# Nanobody variants against an *Enterococcus villorum* DUF1048 protein

The target is a DUF1048 domain-containing protein from *Enterococcus villorum*: MMFRKMIEEKKDWHAYMNRVKKLPEDYQMVYKECRKYFFKVLSVETFQMAECLQEILDLFEEGSTNGKAVLDITGKDIAAFCDGLIESQKY

The starting nanobody, numbered sequentially: QVQLVESGGGLVQAGGSLRLSCAASGFTLSRGSSHWYRQAPGKEREWVAAILRSPSITHYADSVKGRFTISRDNAKNTVYLQMNSLKPEDTAVYYCNVRLFIRPFYQEQYWGQGTQVTVSS

Predicted complex (target, then binder):
Amino acid sequence: MMFRKMIEEKKDWHAYMNRVKKLPEDYQMVYKECRKYFFKVLSVETFQMAECLQEILDLFEEGSTNGKAVLDITGKDIAAFCDGLIESQKY
Amino acid sequence: QVQLVESGGGLVQAGGSLRLSCAASGFTLSRGSSHWYRQAPGKEREWVAAILRSPSITHYADSVKGRFTISRDNAKNTVYLQMNSLKPEDTAVYYCNVRLFIRPFYQEQYWGQGTQVTVSS
């Protein structure tokens, strides 16, 4: 049971990281800033941080494919963008 | 069992409006993010709009920004796409896509069957 859970978590993480690595370089830089911000403000709540990061990845994949600049998605205030995602946890 | 059922498509003249609906059953829409996609014949499917768990967080493809509005009614468990100022280039099958958070770094995705939108000149 523990061994199976560890395998699933590794598969999920690898698939997720492969998606991040396919983002354009400027998107990856902003993604890393968002991750650092969530780590600072969410006190390592793994599921909450993962949900926020997954919503960002979804937006960034579609935004980059649509030719948007990454700051057109987040705005100049990346912290405010991230705070907005954190507030969505209440829904 | 999870179902997404799109409706509201049809034939409309350029400059007209349509409102698409995507009704969900078997899960709660507000616990995930919802997207609209479209696919014209012979073209790749393209993303149109997104609404996140917070309904105030919406994003649009540049080609539809200012003309289309995505929204969600949690009481009806339905996501909408209001399409105004329609152009022949908007002609496509429109698909609803919902992404639910199941585990850390893992989502389930669900797709509707699509609804046809045809904009005549």

All structures and outcomes here are computed predictions, not laboratory measurements.

## S54→P + Q109→E

The binder's S54, in CDR2, rests against target S88 and Y91, while its Q109, in CDR3, has no lasting contact. Could you tell me whether S54→P + Q109→E improves predicted affinity?

No, predicted affinity drops. P54 hydrogen-bonds to target S88 through its backbone but leaves Y91, and E109 stays uninvolved. Binder D62 and Y106 lose backbone hydrogen bonds. Proline may constrain the loop awkwardly, though neither replacement is tested alone. The starting design remains the incumbent, the best so far.

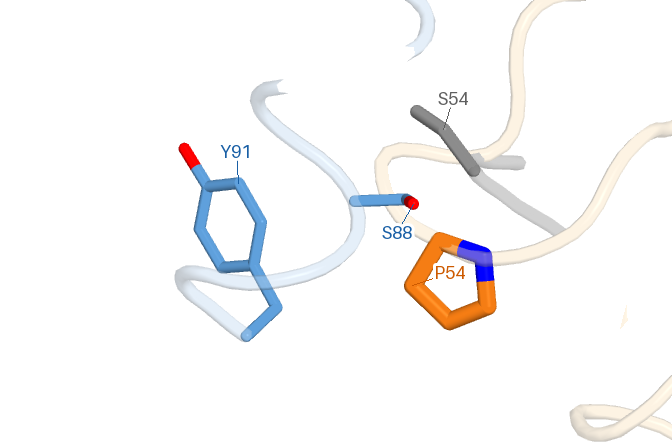
S54→P beside target S88 and Y91, with the old side chain gray, the new one orange and target residues blue. In every panel, a dashed line is a polar contact in that particular model; the text goes by what most predictions agree on, which may be fewer bonds.

## R99→G + F101→I

In CDR3, R99 forms salt bridges with target D58 and E62, and F101 lies against target E51, Q54 and E55. Can the R99→G + F101→I variant out-bind the incumbent in the prediction?

No, it falls far short, with no reliable placement on the target. Losing both the positive charge and the aromatic ring probably leaves this acidic helical surface poorly matched.

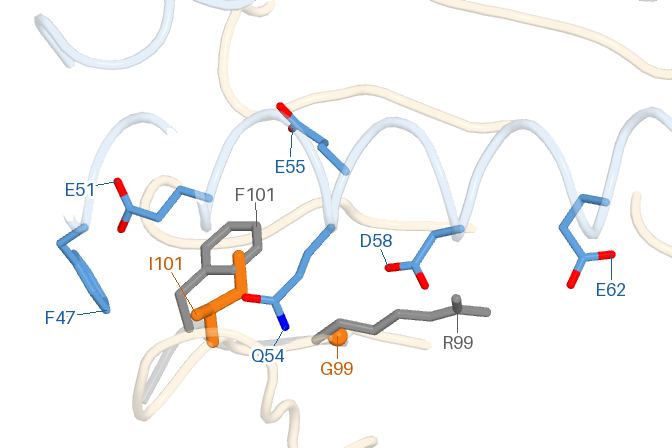
R99→G + F101→I with target F47, E51, Q54, E55, D58 and E62.

## R99→Y + R103→T

Besides R99's pairing with target D58 and E62, CDR3 makes a salt bridge from R103 to target D12. Is the R99→Y + R103→T variant worth pursuing for predicted binding?

No, it is predicted to bind far worse, and its position is uncertain. Neither new residue is charged, so lost pairing with the target's carboxylates is a likely cause.

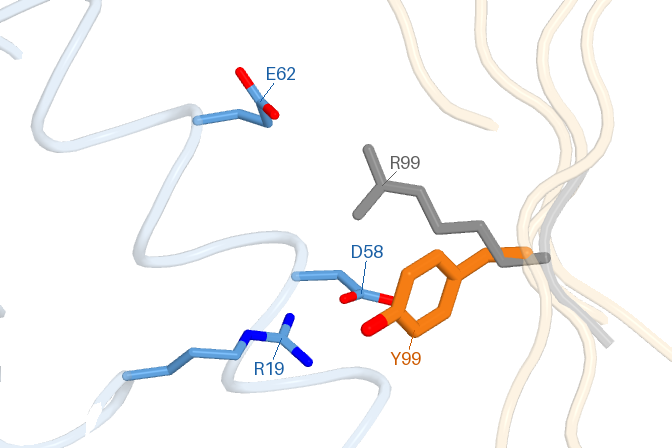
R99→Y overlaid on the incumbent's pose, near target R19, D58 and E62.

## S54→N + Q107→R

Binder S54 touches target S88 and Y91. In CDR3, Q107 touches target Q54 and hydrogen-bonds to D58. Does the S54→N + Q107→R variant lose predicted affinity?

No, it gains predicted affinity. N54 keeps the Y91 contact, hydrogen-bonds to the backbone of target G84, and uses its own backbone to bond with S88. R107 forms a salt bridge with target D58, despite the like-charged R19 nearby. Either improvement in polar pairing could be responsible. Both replacements enter the new incumbent.

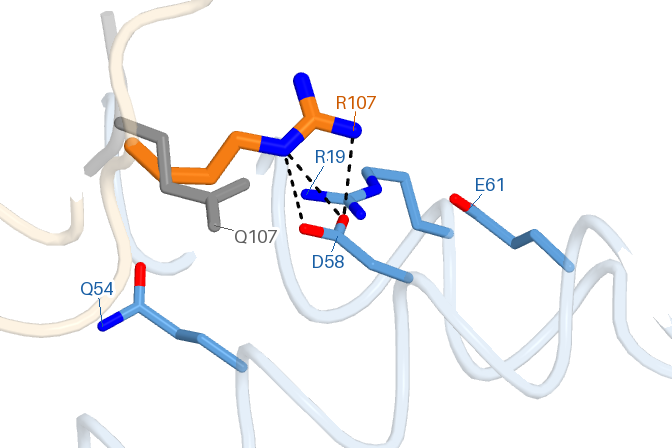
Q107→R among target R19, Q54, D58 and E61.

## P55→L + R103→Y

CDR2's P55 sits against target Y91. Binder R103 pairs with target D12 and makes a backbone hydrogen bond to Q54. Would P55→L + R103→Y leave the nanobody binding any differently in the model?

Yes, it is predicted to bind much more weakly, and no dependable arrangement emerges. Tyrosine cannot supply the salt bridge, and removing proline may loosen CDR2; either could matter.

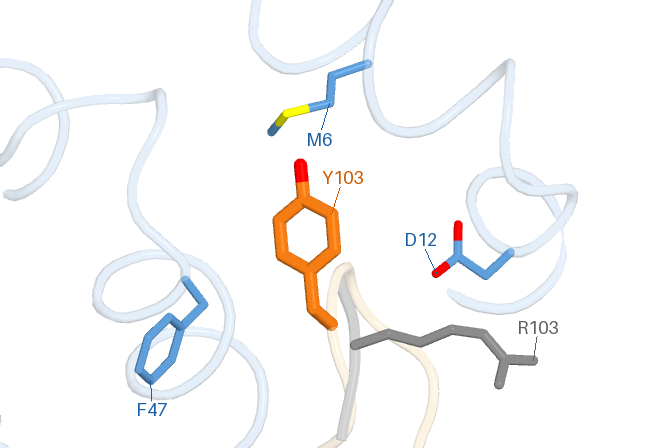
R103→Y near target M6, D12 and F47.

## S33→N + R103→N

S33, in CDR1, only grazes target E55 and D58, while binder R103 holds its salt bridge to target D12. Does S33→N + R103→N reduce predicted affinity?

Yes, it seems to decrease sharply, and the complex is poorly defined. Asparagine is shorter than arginine and neutral, probably a poor substitute opposite D12. At position 33 it may also be too bulky.

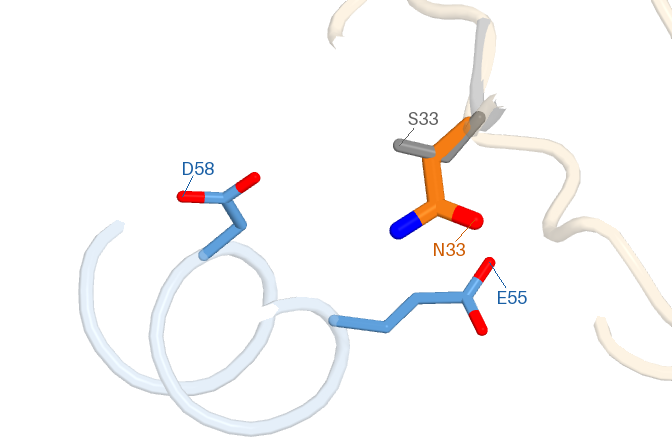
S33→N overlaid on the incumbent's pose, beside target E55 and D58.

## F105→R + R107→M

CDR3's F105 nestles against target D12, W13 and Y16, and binder R107 pairs with target D58. Could you tell me whether F105→R + R107→M improves predicted affinity?

No, predicted affinity drops steeply, with no trustworthy docking. The variant puts a charge where an aromatic patch lies and a nonpolar chain where an acid needs a partner. Both mismatches plausibly contribute.

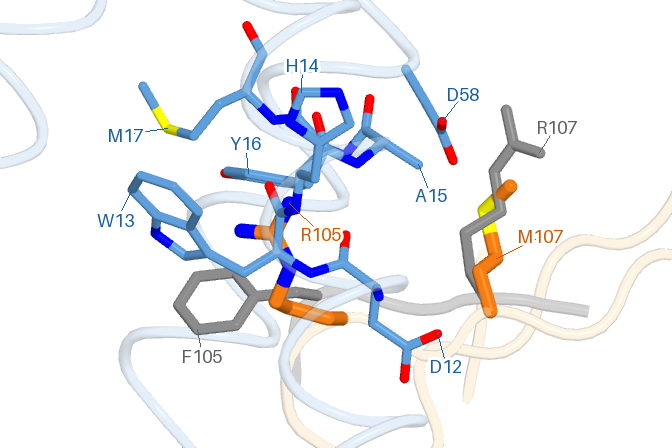
F105→R + R107→M overlaid on the incumbent's pose, with target residues including D12, W13, Y16 and D58.

## S33→N + R99→L

Binder S33 sits at the edge of contact with target E55 and D58. Binder R99 leans on D58 and forms a salt bridge with target E62. Can the S33→N + R99→L variant out-bind the incumbent in the prediction?

No, it falls far short and docks differently. N33 hydrogen-bonds to target E51 and Q54, while L99 just brushes target E51 and Q89. Lost charge at 99, added bulk at 33, or both may disfavor the original arrangement.

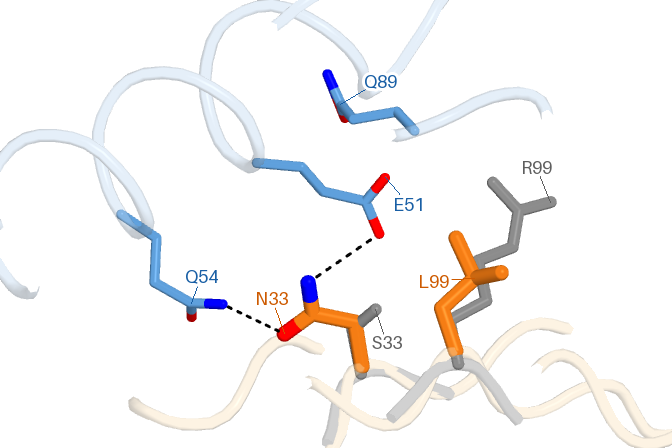
S33→N + R99→L with the incumbent overlaid on the variant's pose, near target E51, Q54 and Q89.

## R103→L + R107→H

These CDR3 arginines pair with target acids, R103 with D12 and R107 with D58. Is the R103→L + R107→H variant worth pursuing for predicted binding?

No, it is expected to bind far worse, and its placement is unresolved. Leucine is nonpolar and histidine is short and mostly neutral, so both salt bridges are probably forfeited.

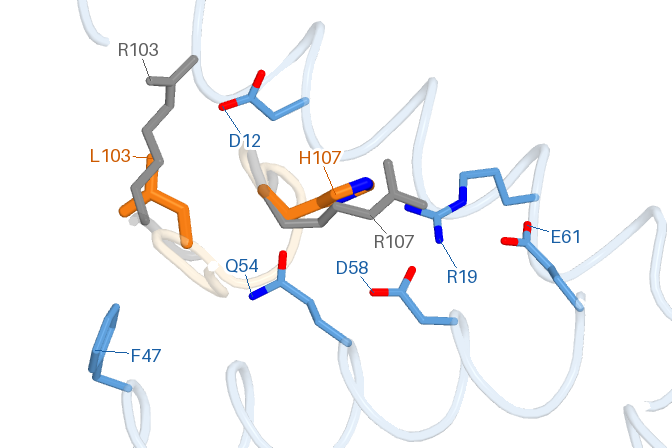
R103→L + R107→H overlaid on the incumbent's pose, with target residues including D12, D58 and E61.

## R99→K

Binder R99 contacts target D58 and is salt-bridged to target E62. Does the R99→K variant lose predicted affinity?

No, predicted affinity rises. K99 still lies against D58 but lacks the E62 salt bridge, and the binder's framework residue D62 regains a backbone hydrogen bond to target N66. These contacts do not clearly explain the gain. Lysine may fit more easily while keeping the positive charge that glycine, tyrosine and leucine lack. The incumbent now carries K99.

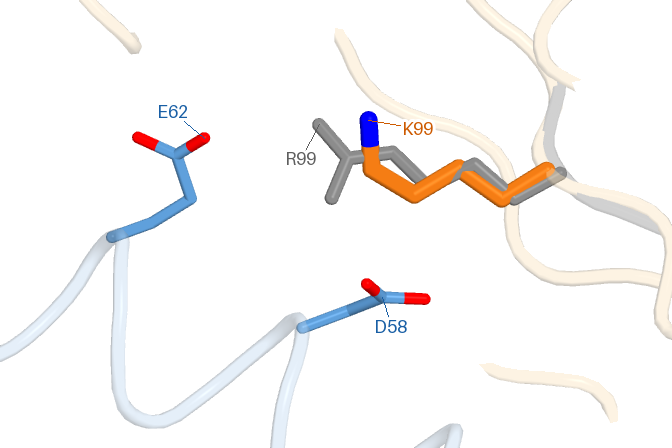
R99→K beside target D58 and E62.

## R107→I

Binder R107 makes a salt bridge with target D58, close to the target's positive R19. Would R107→I leave the nanobody binding any differently in the model?

Yes, predicted binding is far weaker, and the nanobody finds no convincing position. This lone replacement shows that the site matters. Glutamine and arginine both work here, which suggests a need for a long polar side chain, something isoleucine, methionine and histidine do not offer.

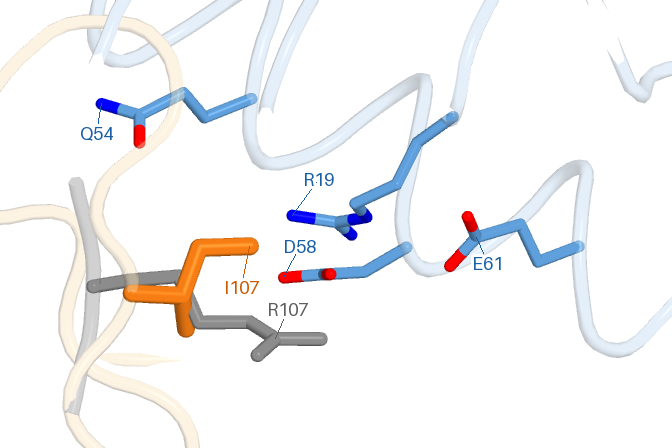
R107→I overlaid on the incumbent's pose, among target R19, Q54, D58 and E61.

## R31→K + R53→Y

CDR1's R31 pairs with target E51. CDR2's R53 forms salt bridges with target E51 and E55, bonds to E55 through its backbone, and touches S88. Does R31→K + R53→Y reduce predicted affinity?

Yes, it seems to fall a long way. K31 has no lasting contact. Y53 hydrogen-bonds to target E51 and touches S88 and Q89, but leaves E55. New hydrogen bonds from binder S33, H35 and W47 apparently cannot make up for the missing salt bridges.

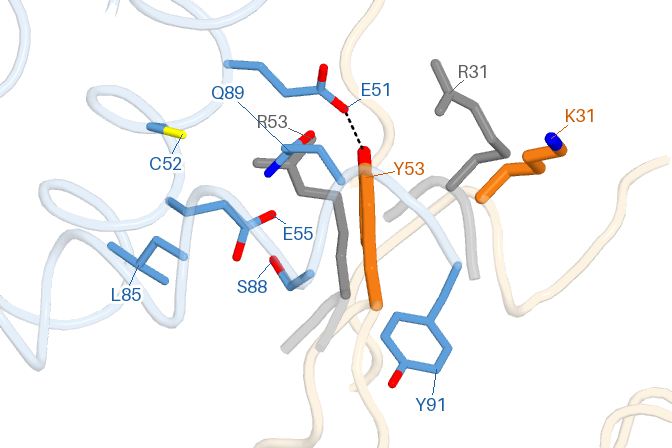
R31→K + R53→Y with target residues including E51, E55, S88 and Q89.

## S33→R

In the incumbent, binder S33 rests against target E55. Could you tell me whether S33→R improves predicted affinity?

No, predicted affinity drops heavily, and no credible complex is modelled. Although the neighboring target surface is acidic, arginine probably has too little room. Crowding would also fit the results of both N33 variants.

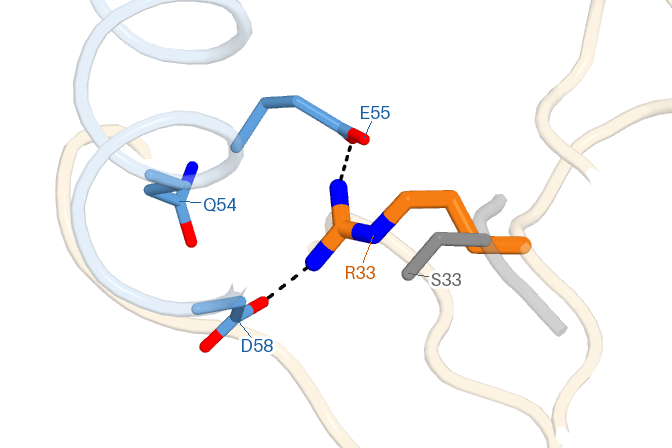
S33→R near target Q54, E55 and D58.

## R53→K + F101→L

Binder R53 pairs with target E51 and E55, and binder F101 covers target Q54 and E55. Can the R53→K + F101→L variant out-bind the incumbent in the prediction?

No, it roughly ties. K53 retains the E51 salt bridge and the backbone bond to E55. L101 contacts target F47, A50, E51 and Q54, and binder R107 gains a salt bridge with target E61. Keeping a positive charge at 53 may be what separates this variant from the one with tyrosine. The incumbent is unchanged.

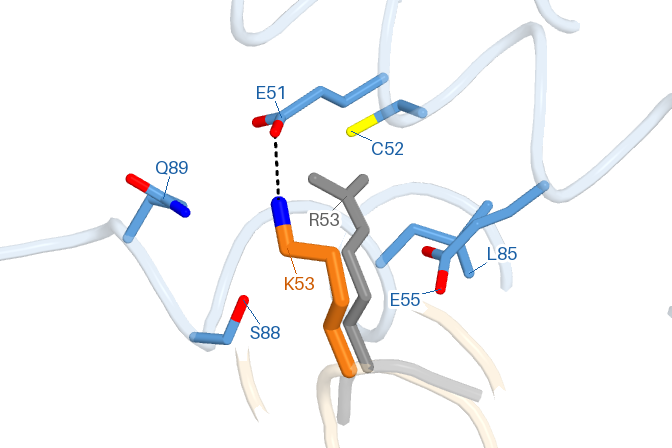
R53→K with target residues including E51, E55 and S88.

## F101→Y + I102→D

Binder F101 lies across target Q54 and E55, while its CDR3 neighbor I102 only skims target F47. Is the F101→Y + I102→D variant worth pursuing for predicted binding?

Yes, it is predicted to bind better. Y101 spans target E51, Q54, E55 and D58 and hydrogen-bonds to D58, while D102 remains peripheral. Binder R107 trades its D58 salt bridge for one with target E61. Tyrosine's hydroxyl is a plausible source of the gain, although D102 may contribute. Both replacements join the incumbent.

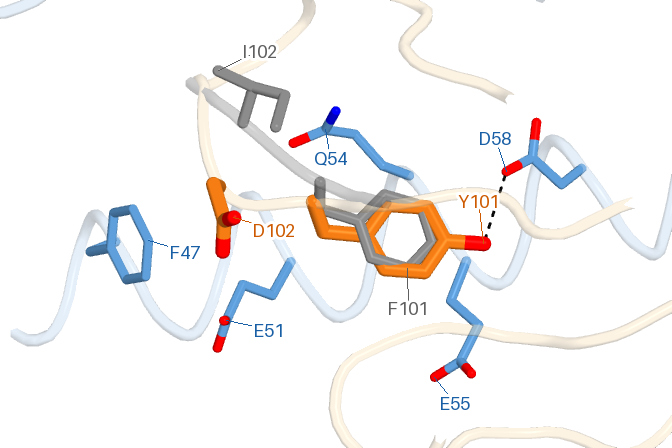
F101→Y + I102→D with target F47, E51, Q54, E55 and D58.

## I57→V + Y101→M

CDR2's I57 touches target G84, and binder Y101 stretches from target E51 to its hydrogen-bond partner D58. Does the I57→V + Y101→M variant lose predicted affinity?

Yes, predicted affinity is lost. The shorter V57 makes no consistent contact. M101 shifts toward target F47 and A50, as leucine did, giving up E55 and D58. The missing hydrogen bond, the missing G84 contact, or both could explain the decline.

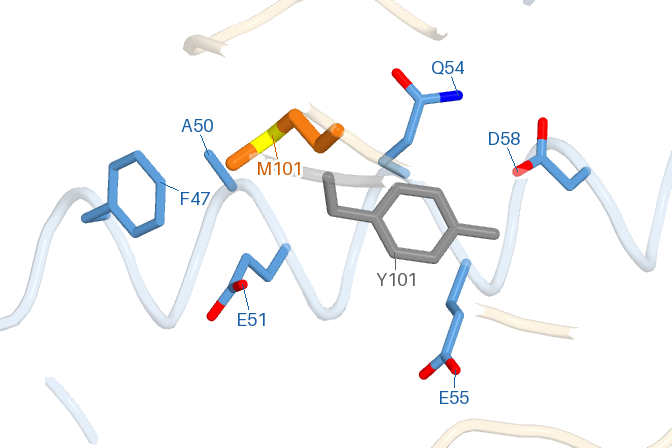
Y101→M among target F47, A50, E51, Q54, E55 and D58.

## P55→V + F105→L

Binder P55 rests on target Y91, and binder F105 contacts target F3, W13, Y16, A50 and Q54. Would P55→V + F105→L leave the nanobody binding any differently in the model?

Yes, it is predicted to bind more weakly. V55 loses Y91. L105 keeps target W13, Y16 and a backbone bond to Q54, and touches D12, but no longer reaches F3 or A50. Binder R103 also loses its D12 salt bridge. Leucine probably fills the aromatic patch less fully, though valine may share the responsibility.

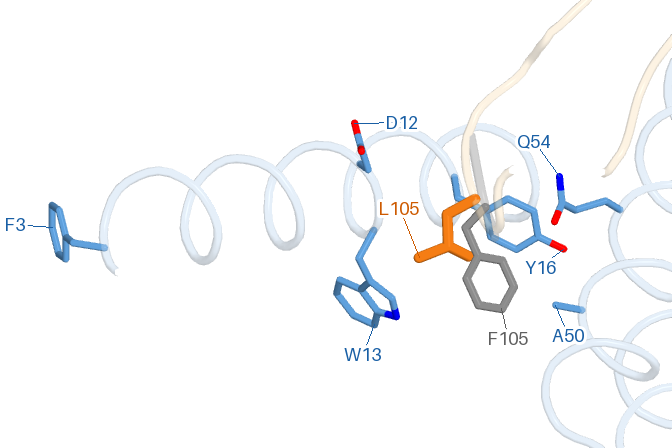
F105→L among target F3, D12, W13, Y16, A50 and Q54.

## The resulting design and what the target favors

The best design carries S54→N + R99→K + F101→Y + I102→D + Q107→R. It has a confidently modelled interface and is predicted to bind far better than the start.

Its sequence: QVQLVESGGGLVQAGGSLRLSCAASGFTLSRGSSHWYRQAPGKEREWVAAILRNPSITHYADSVKGRFTISRDNAKNTVYLQMNSLKPEDTAVYYCNVKLYDRPFYREQYWGQGTQVTVSS

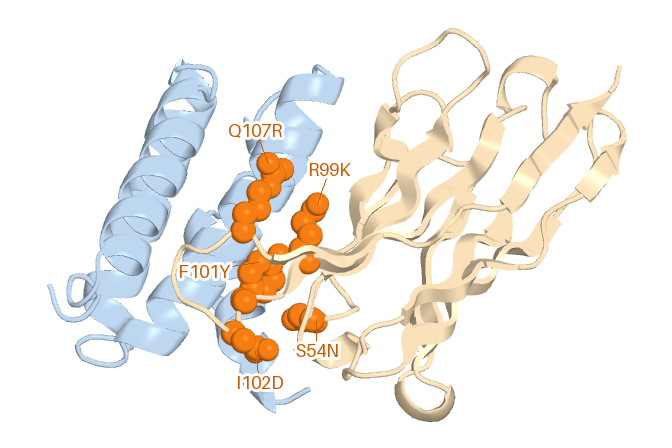
The whole final complex, with the target pale blue, the binder pale orange and side chains that differ from the start as orange spheres.

The predictions favor positive side chains along the target's acidic helical surface. On the binder, that means arginine or lysine at 53 facing target E51 and E55, lysine at 99 beside D58, arginine at 103 for E8 and D12, and arginine at 107 for E61. The evidence at 53 and 103 comes only from paired replacements.

Also from paired replacements, they favor tyrosine at binder position 101, hydrogen-bonded to target D58, and phenylalanine at 105 against target F3, W13 and Y16. In CDR2, the preferred combination is N54, P55 and I57, meeting target G84, S88 and Y91. The framework's Y37, W47, Y60 and D62 contact target E62, N66 and K68, but no variant replaces them.

The predictions argue against enlarging the binder's S33, even with a complementary charge, against a nonpolar side chain at 107, and against removing the positive charges at 53, 99 and 103.